Biochemist: The target is a cyclic nucleotide-binding domain-containing protein from the Bacteroidota/Chlorobiota group.

Target sequence: METTENIFEHFEQFIKLSDTLKAELQDRLQLVTFKKGELILDANQISTKSYFIRKGMLRTYFLKDGKEISEYFSSKNEWINSPKSFMQRKTDIYYIDAIETTEVFSLHVNDLGYLFDNFPEMERYARLSMGTVFGHFMERITSMRFASAKEKYAHFRKTYHDIYHRIPLGMIASYIGITQETLSRIRAEK

Starting minibinder: DSIWERWALAGLDQWKPKIFEIARRHTDEEAEELKADVRRVLEGYLSEDTIRAFERRFDEVVRNR

Modelled complex:
Amino acid sequence: METTENIFEHFEQFIKLSDTLKAELQDRLQLVTFKKGELILDANQISTKSYFIRKGMLRTYFLKDGKEISEYFSSKNEWINSPKSFMQRKTDIYYIDAIETTEVFSLHVNDLGYLFDNFPEMERYARLSMGTVFGHFMERITSMRFASAKEKYAHFRKTYHDIYHRIPLGMIASYIGITQETLSRIRAEK
Amino acid sequence: DSIWERWALAGLDQWKPKIFEIARRHTDEEAEELKADVRRVLEGYLSEDTIRAFERRFDEVVRNR
């Protein structure tokens, strides 16, 4: 009861929750804790669950030429999955790991489908939530085309203004496509 | 045409001007890399036919720069 108040408060910023919908959500949401460093999704696995973050932080990344490329950081009140894998029931390139101890509500893709089919307000909510995630992916791929390392870091700080202090420098560097040494220099200049 | 696809198309339409501006200002090789990155994101949200239509429009923009 107290555990689900956080996510219900979040939903109610966007939609009205009927008593029926609250009961369905309570029956289907599973509280899970991931340890710092835990791998939640391997690219060899099909993403069958979407995760709502109560606290902590998850990173979404892929491998290019054997190197990790960080693409998205998810924190409190955000949903994350591997979208192509989740939608198509096939493996994709993404890994998800916990960069802090992270508590989530886990929701299976079949339960999400049931909720969308029976509660149109959940689909309205999901559109707004997914718009944020979609926008963050697009920001990353467009921001890598800026001319200078300073500009790339400034854009990163704007995108993740609430949380960038909590992200390890090496992961920030991989996200914006510069070396950690270069990032350290840029951060020191101000 | 699902409600997800309509939503994702609206999002793509919002981002197209920035994507095309970047494509115009970079080399053919860099534009191809951007196109591949955009496809990777769109595959989570849009049908293959819709993604291919975007890519054709992208190619027209690059050819006409």

Structural biologist: Every structure and outcome here is a computed prediction, with no experimental confirmation.

Biochemist: The first candidate changes binder Ile19 to Tyr and Asp37 to Asn. Ile19 grazes target Met138 and Thr142; Asp37 touches target Ile141 and salt-bridges Arg145. Does this loosen the binder's hold?

Structural biologist: Yes, the predicted hold is far weaker, and no reliable pose emerges. Crowding by tyrosine or losing the charge pair could be responsible.

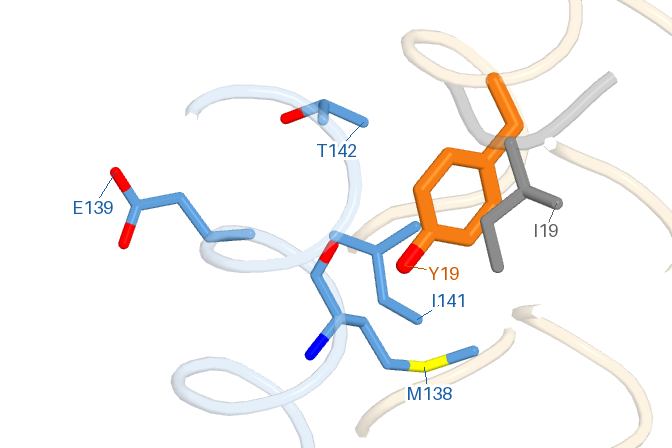
Ile19 to Tyr near target Met138 and Thr142, with the old side chain gray, the new orange and the target blue. These views use one predicted model apiece and draw its polar contacts as dashes; only those that persist from model to model count as bonds in the text.

Biochemist: Would Asp37 to Phe alone, replacing that partner of target Arg145, mature affinity?

Structural biologist: No, predicted affinity erodes. The ring meets target Glu71, Arg140 and Ile141, but apparently cannot make up for the salt bridge. Binder Lys18 also loses its bridge to target Glu139.

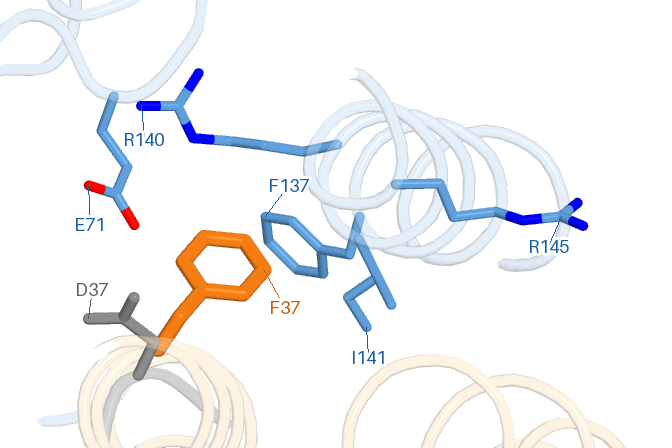
Asp37 to Phe among target Glu71, Arg140, Ile141 and Arg145.

Biochemist: Binder Leu34 rests against target Arg145, and Tyr45 against target Pro83, Met130 and Phe134. Do Leu34 to Lys and Tyr45 to His improve binding over the running best?

Structural biologist: No, predicted binding declines sharply, with no dependable pose. Lysine may repel Arg145, and histidine may be too polar for its surroundings.

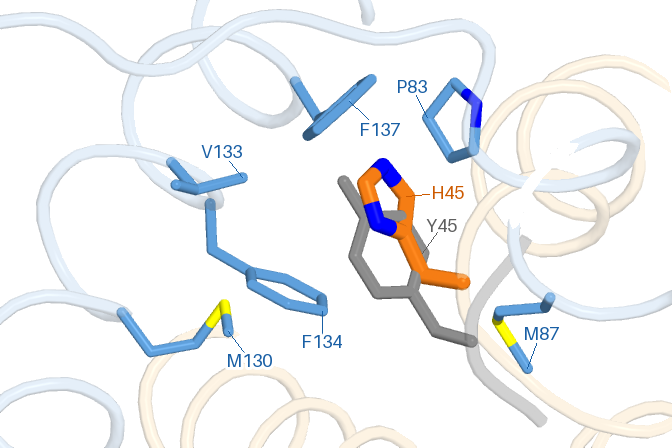
Tyr45 to His beside target Pro83, Met130 and Phe134.

Biochemist: His26, in the binder's loop, touches target Arg145. Does His26 to Arg weaken the hold?

Structural biologist: Yes, the modelled hold is greatly reduced. Arg26 meets target Phe146 instead, and binder Ile22 also loses Arg145, perhaps because the arginines repel.

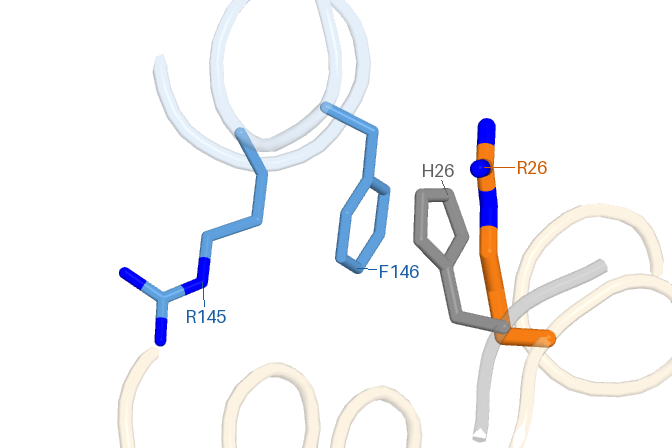
His26 to Arg near target Arg145 and Phe146.

Biochemist: Binder Trp7 touches target Arg127, Leu128 and Gly131, hydrogen-bonding to Arg127's backbone. Would Trp7 to Phe, with Tyr45 to Phe beside target Pro83, Met130 and Phe134, mature affinity?

Structural biologist: Yes, predicted affinity matures, making this the running best. Phe7 contacts target Ala126, Arg127 and Met130; Phe45 keeps tyrosine's partners and adds target Met87. Shedding the hydroxyl may suit that greasy patch, but neither substitution can be credited alone.

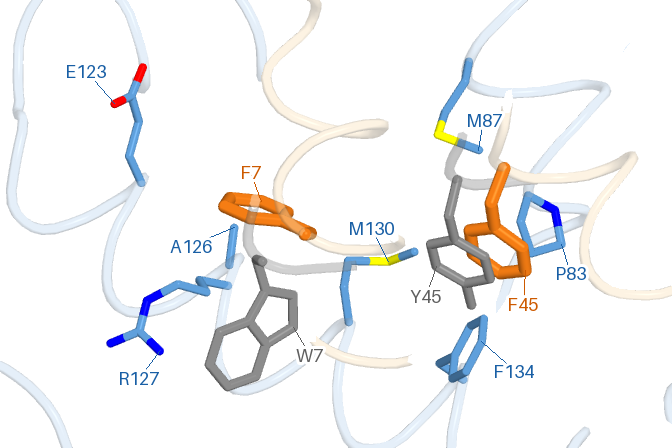
Trp7 to Phe and Tyr45 to Phe, with target Met87, Arg127, Met130 and Phe134.

Biochemist: Val41, on the binder's second helix, nestles against target Phe137, Met138 and Ile141. Does Val41 to Ala improve binding?

Structural biologist: No, computed binding falls steeply. Alanine only brushes target Phe134, Met138 and Ile141, probably leaving a hydrophobic hollow unfilled.

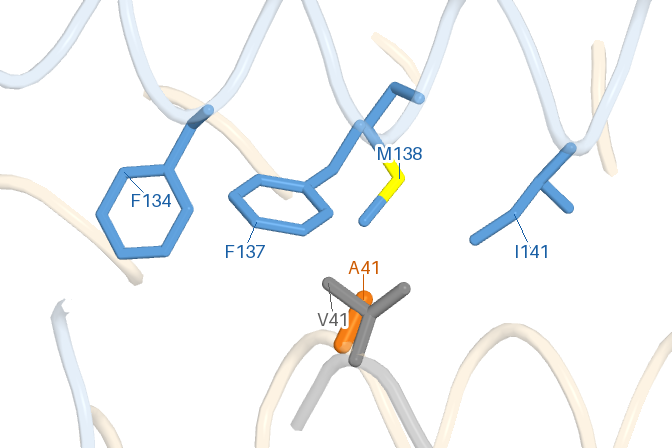
Val41 to Ala among target Phe134, Phe137, Met138 and Ile141.

Biochemist: Trp15, on the binder's first helix, spans target Phe134, Gly135, Met138, Glu139 and Thr142. Does Trp15 to Tyr reduce the hold?

Structural biologist: Yes, the predicted hold is reduced. Tyrosine retains only Met138, suggesting that this stretch of helix needs the broader ring.

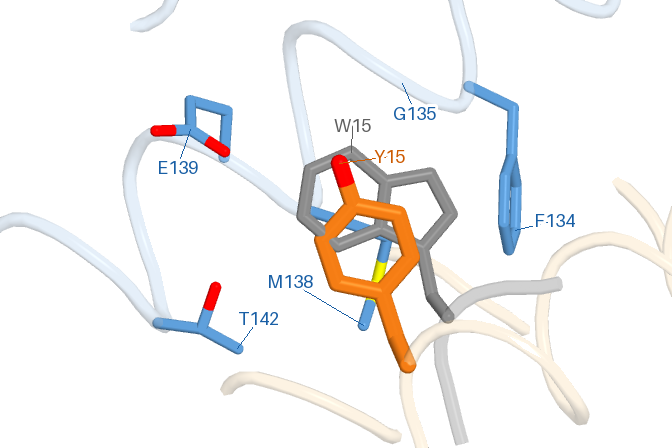
Trp15 to Tyr against target Phe134, Met138 and Thr142.

Biochemist: Binder Phe45 sits among target Pro83, Met87, Met130 and Phe134. Is Phe45 to His affinity-maturing?

Structural biologist: No, expected affinity erodes severely, and the binder cannot be placed with confidence. A polar ring probably suits these nonpolar neighbors poorly.

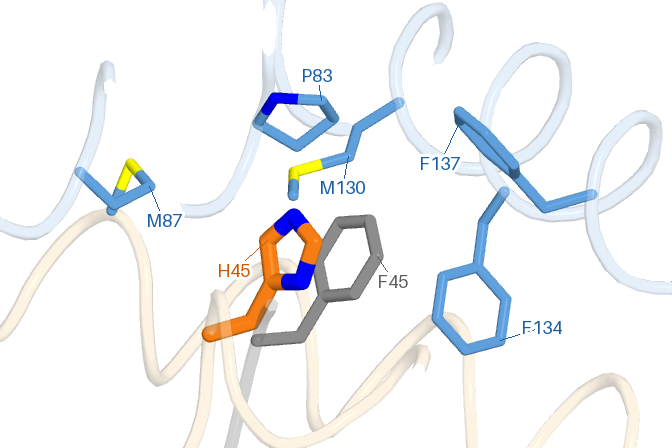
Phe45 to His among target Pro83, Met87, Met130 and Phe134.

Biochemist: In that same patch, does Phe45 to Met improve binding?

Structural biologist: No, predicted binding declines, though less than with histidine. Methionine touches target Lys84 and Met87, losing the rest of the patch. Despite new backbone hydrogen bonds nearby, a flexible chain seems a poor replacement for the flat ring.

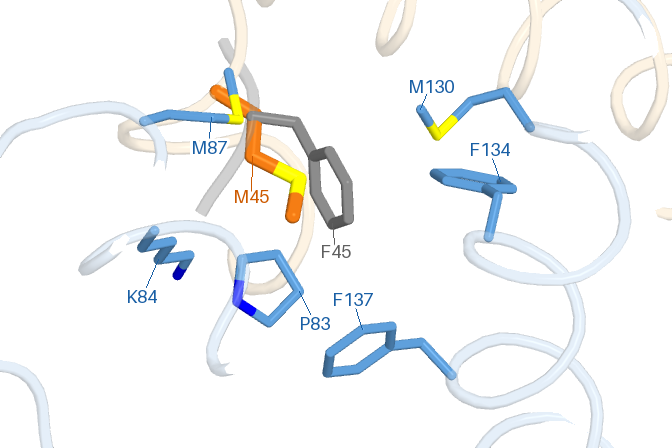
Phe45 to Met near target Lys84, Met87 and Phe134.

Biochemist: Binder Trp4 contacts target Phe86, Met87, Leu112, Phe116 and Met130, while Asp37 pairs with target Arg145. Do Trp4 to Phe and Asp37 to Trp loosen the hold?

Structural biologist: Yes, the computed hold is much weaker, without a trustworthy pose. Shrinking a hydrophobic anchor and trading a salt bridge for bulk could each contribute.

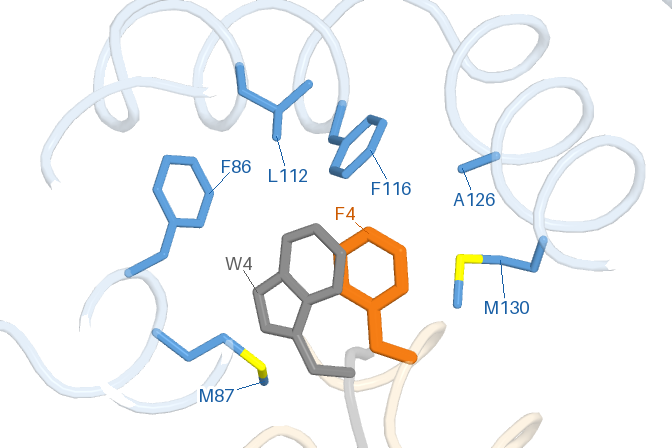
Trp4 to Phe among target Phe86, Met87, Leu112 and Phe116.

Biochemist: Binder Ile3 touches target Phe116 and Glu123. Binder Arg40 lies against target Phe62, salt-bridges Glu71 and hydrogen-bonds to Tyr94. Would Ile3 to Asn with Arg40 to Ile mature affinity?

Structural biologist: No, predicted affinity erodes greatly. Asn3 only skims target Phe116, Asp117 and Glu123, and Ile40 finds no stable partner. Losing arginine's polar network is a plausible cause, though Asn3 may contribute.

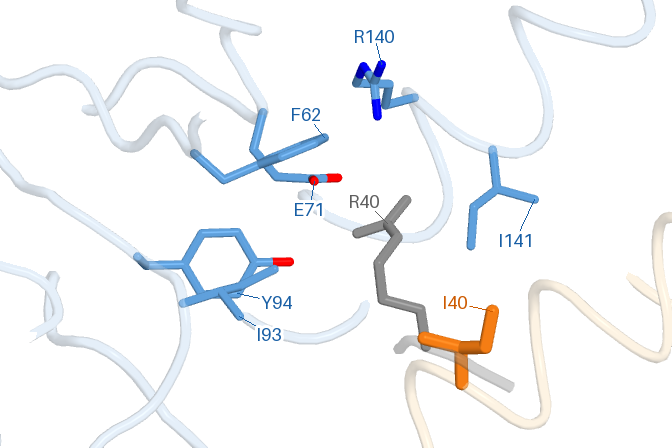
Arg40 to Ile near target Phe62, Glu71 and Tyr94.

Biochemist: Binder Gly11 scarcely reaches target Phe134. Does Gly11 to Phe improve binding?

Structural biologist: Yes, predicted binding improves, and this becomes the running best. The ring lies across target Arg127, Met130, Gly131 and Phe134, apparently filling vacant space. Replacing glycine may also steady the binder's helix.

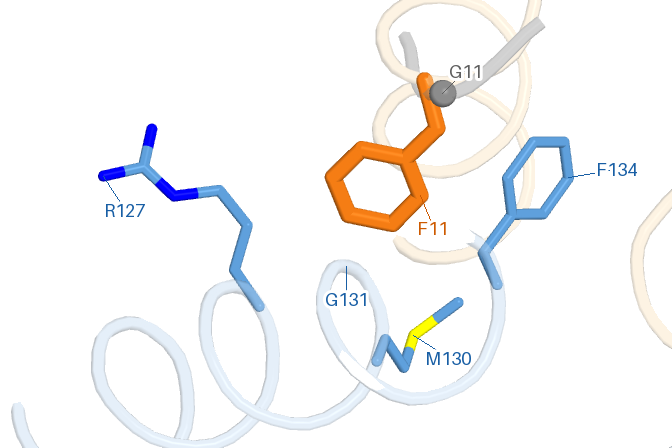
Gly11 to Phe against target Arg127, Met130, Gly131 and Phe134.

Biochemist: Binder His26 and Leu34 both lean on target Arg145. Do His26 to Gln and Leu34 to Gln reduce the hold?

Structural biologist: Yes, the modelled hold weakens. Gln26 keeps that contact, but Gln34 merely grazes target Ile141 and Arg145. Poorer nonpolar packing may explain it, though the substitutions aren't separated.

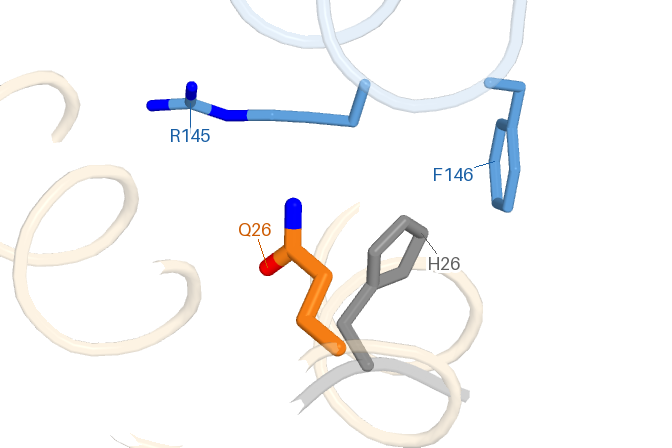
His26 to Gln beside target Arg145 and Phe146.

Biochemist: Binder Phe7 now touches only target Arg127. Would the reversal, Phe7 to Trp, mature affinity?

Structural biologist: Yes, computed affinity matures, giving a new running best. Tryptophan reaches target Phe116, Glu123, Ala126, Arg127 and Met130, a different footprint from its original one, perhaps because binder Phe11 now covers target Gly131. The earlier paired gain therefore need not have come from Phe7.

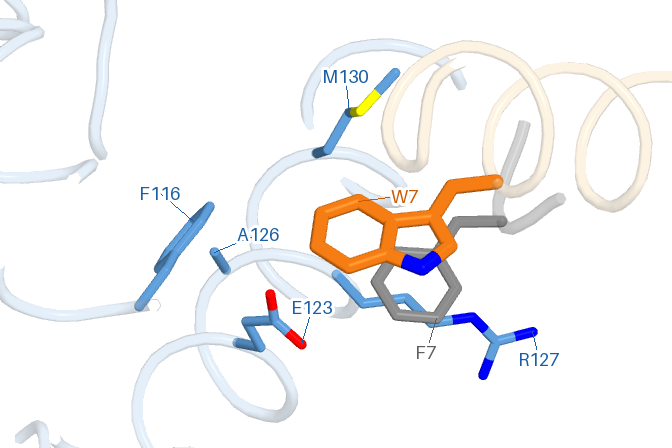
Phe7 to Trp among target Phe116, Glu123, Arg127 and Met130.

Biochemist: Binder Ala8 brushes target Met130 and Phe134; Arg40 engages target Phe62, Glu71, Ile93 and Tyr94. Do Ala8 to Leu and Arg40 to Lys improve binding?

Structural biologist: No, predicted binding drops sharply. Leu8 settles against alanine's neighbors, but Lys40 trades arginine's network for a backbone hydrogen bond with target Lys84. Charge alone may not replace arginine's forked tip, although leucine could share the blame.

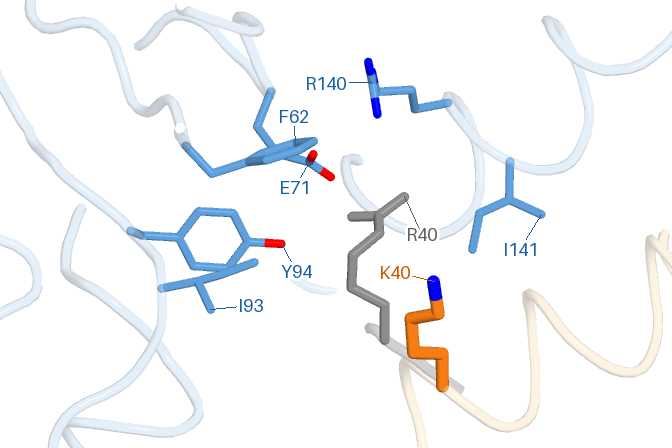
Arg40 to Lys near target Phe62, Glu71, Ile93 and Tyr94.

Biochemist: Binder Trp15 lies along the target helix from Phe134 to Thr142, and Val41 meets target Phe137 and Met138. Do Trp15 to Phe and Val41 to Met weaken the hold?

Structural biologist: Yes, the expected hold is far weaker. Phe15 keeps only target Met138, as tyrosine does, while Met41 shifts to target Val133, Phe134 and Phe137. Lost ring coverage and methionine's length may both matter.

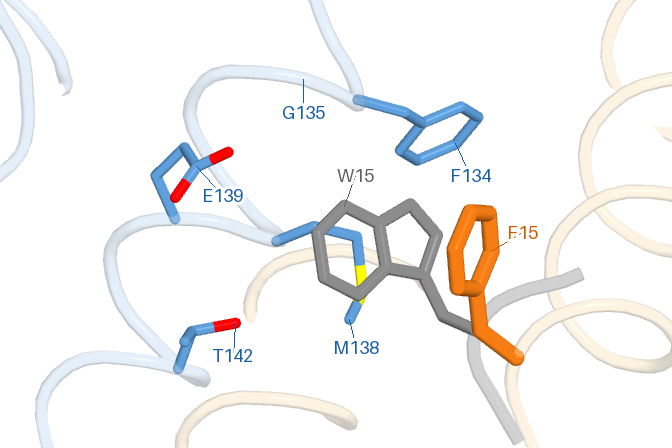
Trp15 to Phe against target Phe134, Met138 and Thr142.

Biochemist: Binder Ile22 touches target Thr142 and Phe146. Is Ile22 to Leu affinity-maturing?

Structural biologist: No, predicted affinity stays about flat, so the running best keeps isoleucine. Leucine has the same partners, probably because it is similarly sized and greasy.

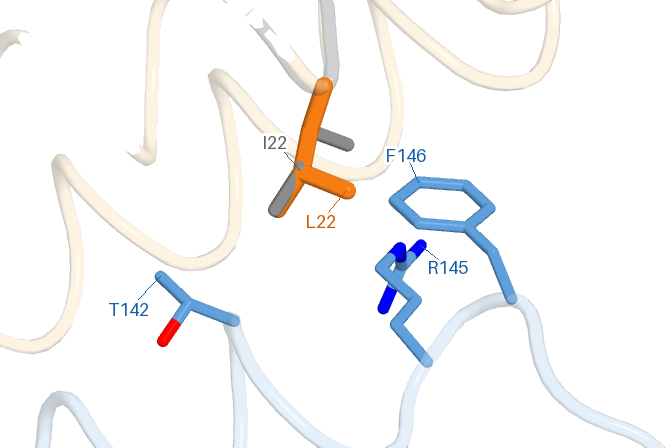
Ile22 to Leu beside target Thr142, Arg145 and Phe146.

Biochemist: Which candidate is best overall?

Structural biologist: The one carrying Gly11 to Phe and Tyr45 to Phe, with Trp7 restored. Its interface is confidently modelled, and its predicted binding is far better than the starting design's.

Final sequence: DSIWERWALAFLDQWKPKIFEIARRHTDEEAEELKADVRRVLEGFLSEDTIRAFERRFDEVVRNR

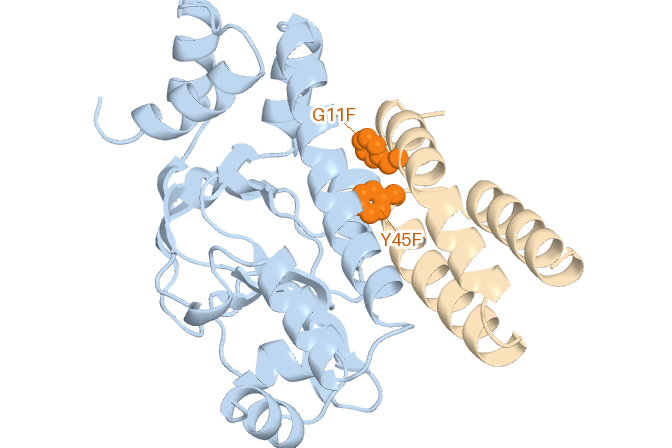
The final complex, with the target pale blue, the binder pale orange, and binder Phe11 and Phe45 as orange spheres.

Biochemist: What does this target want from a binder?

Structural biologist: The predictions favor broad aromatic coverage from the binder's first helix: Trp4, Trp7, Phe11 and Trp15 over the surface around target Phe116, Met130, Phe134 and Met138. On the second helix, they favor a nonpolar ring at 45, valine's modest bulk at 41 and probably leucine at 34. Alongside, binder Asp37 pairs with target Arg145, and binder Arg40 with target Glu71 and Tyr94.

In the binder, they disfavor smaller rings at 15, arginine at 26, phenylalanine at 37, alanine at 41, and histidine or methionine at 45. Replacing Trp4, Leu34 or Arg40 also looks risky, though that evidence comes only from paired substitutions.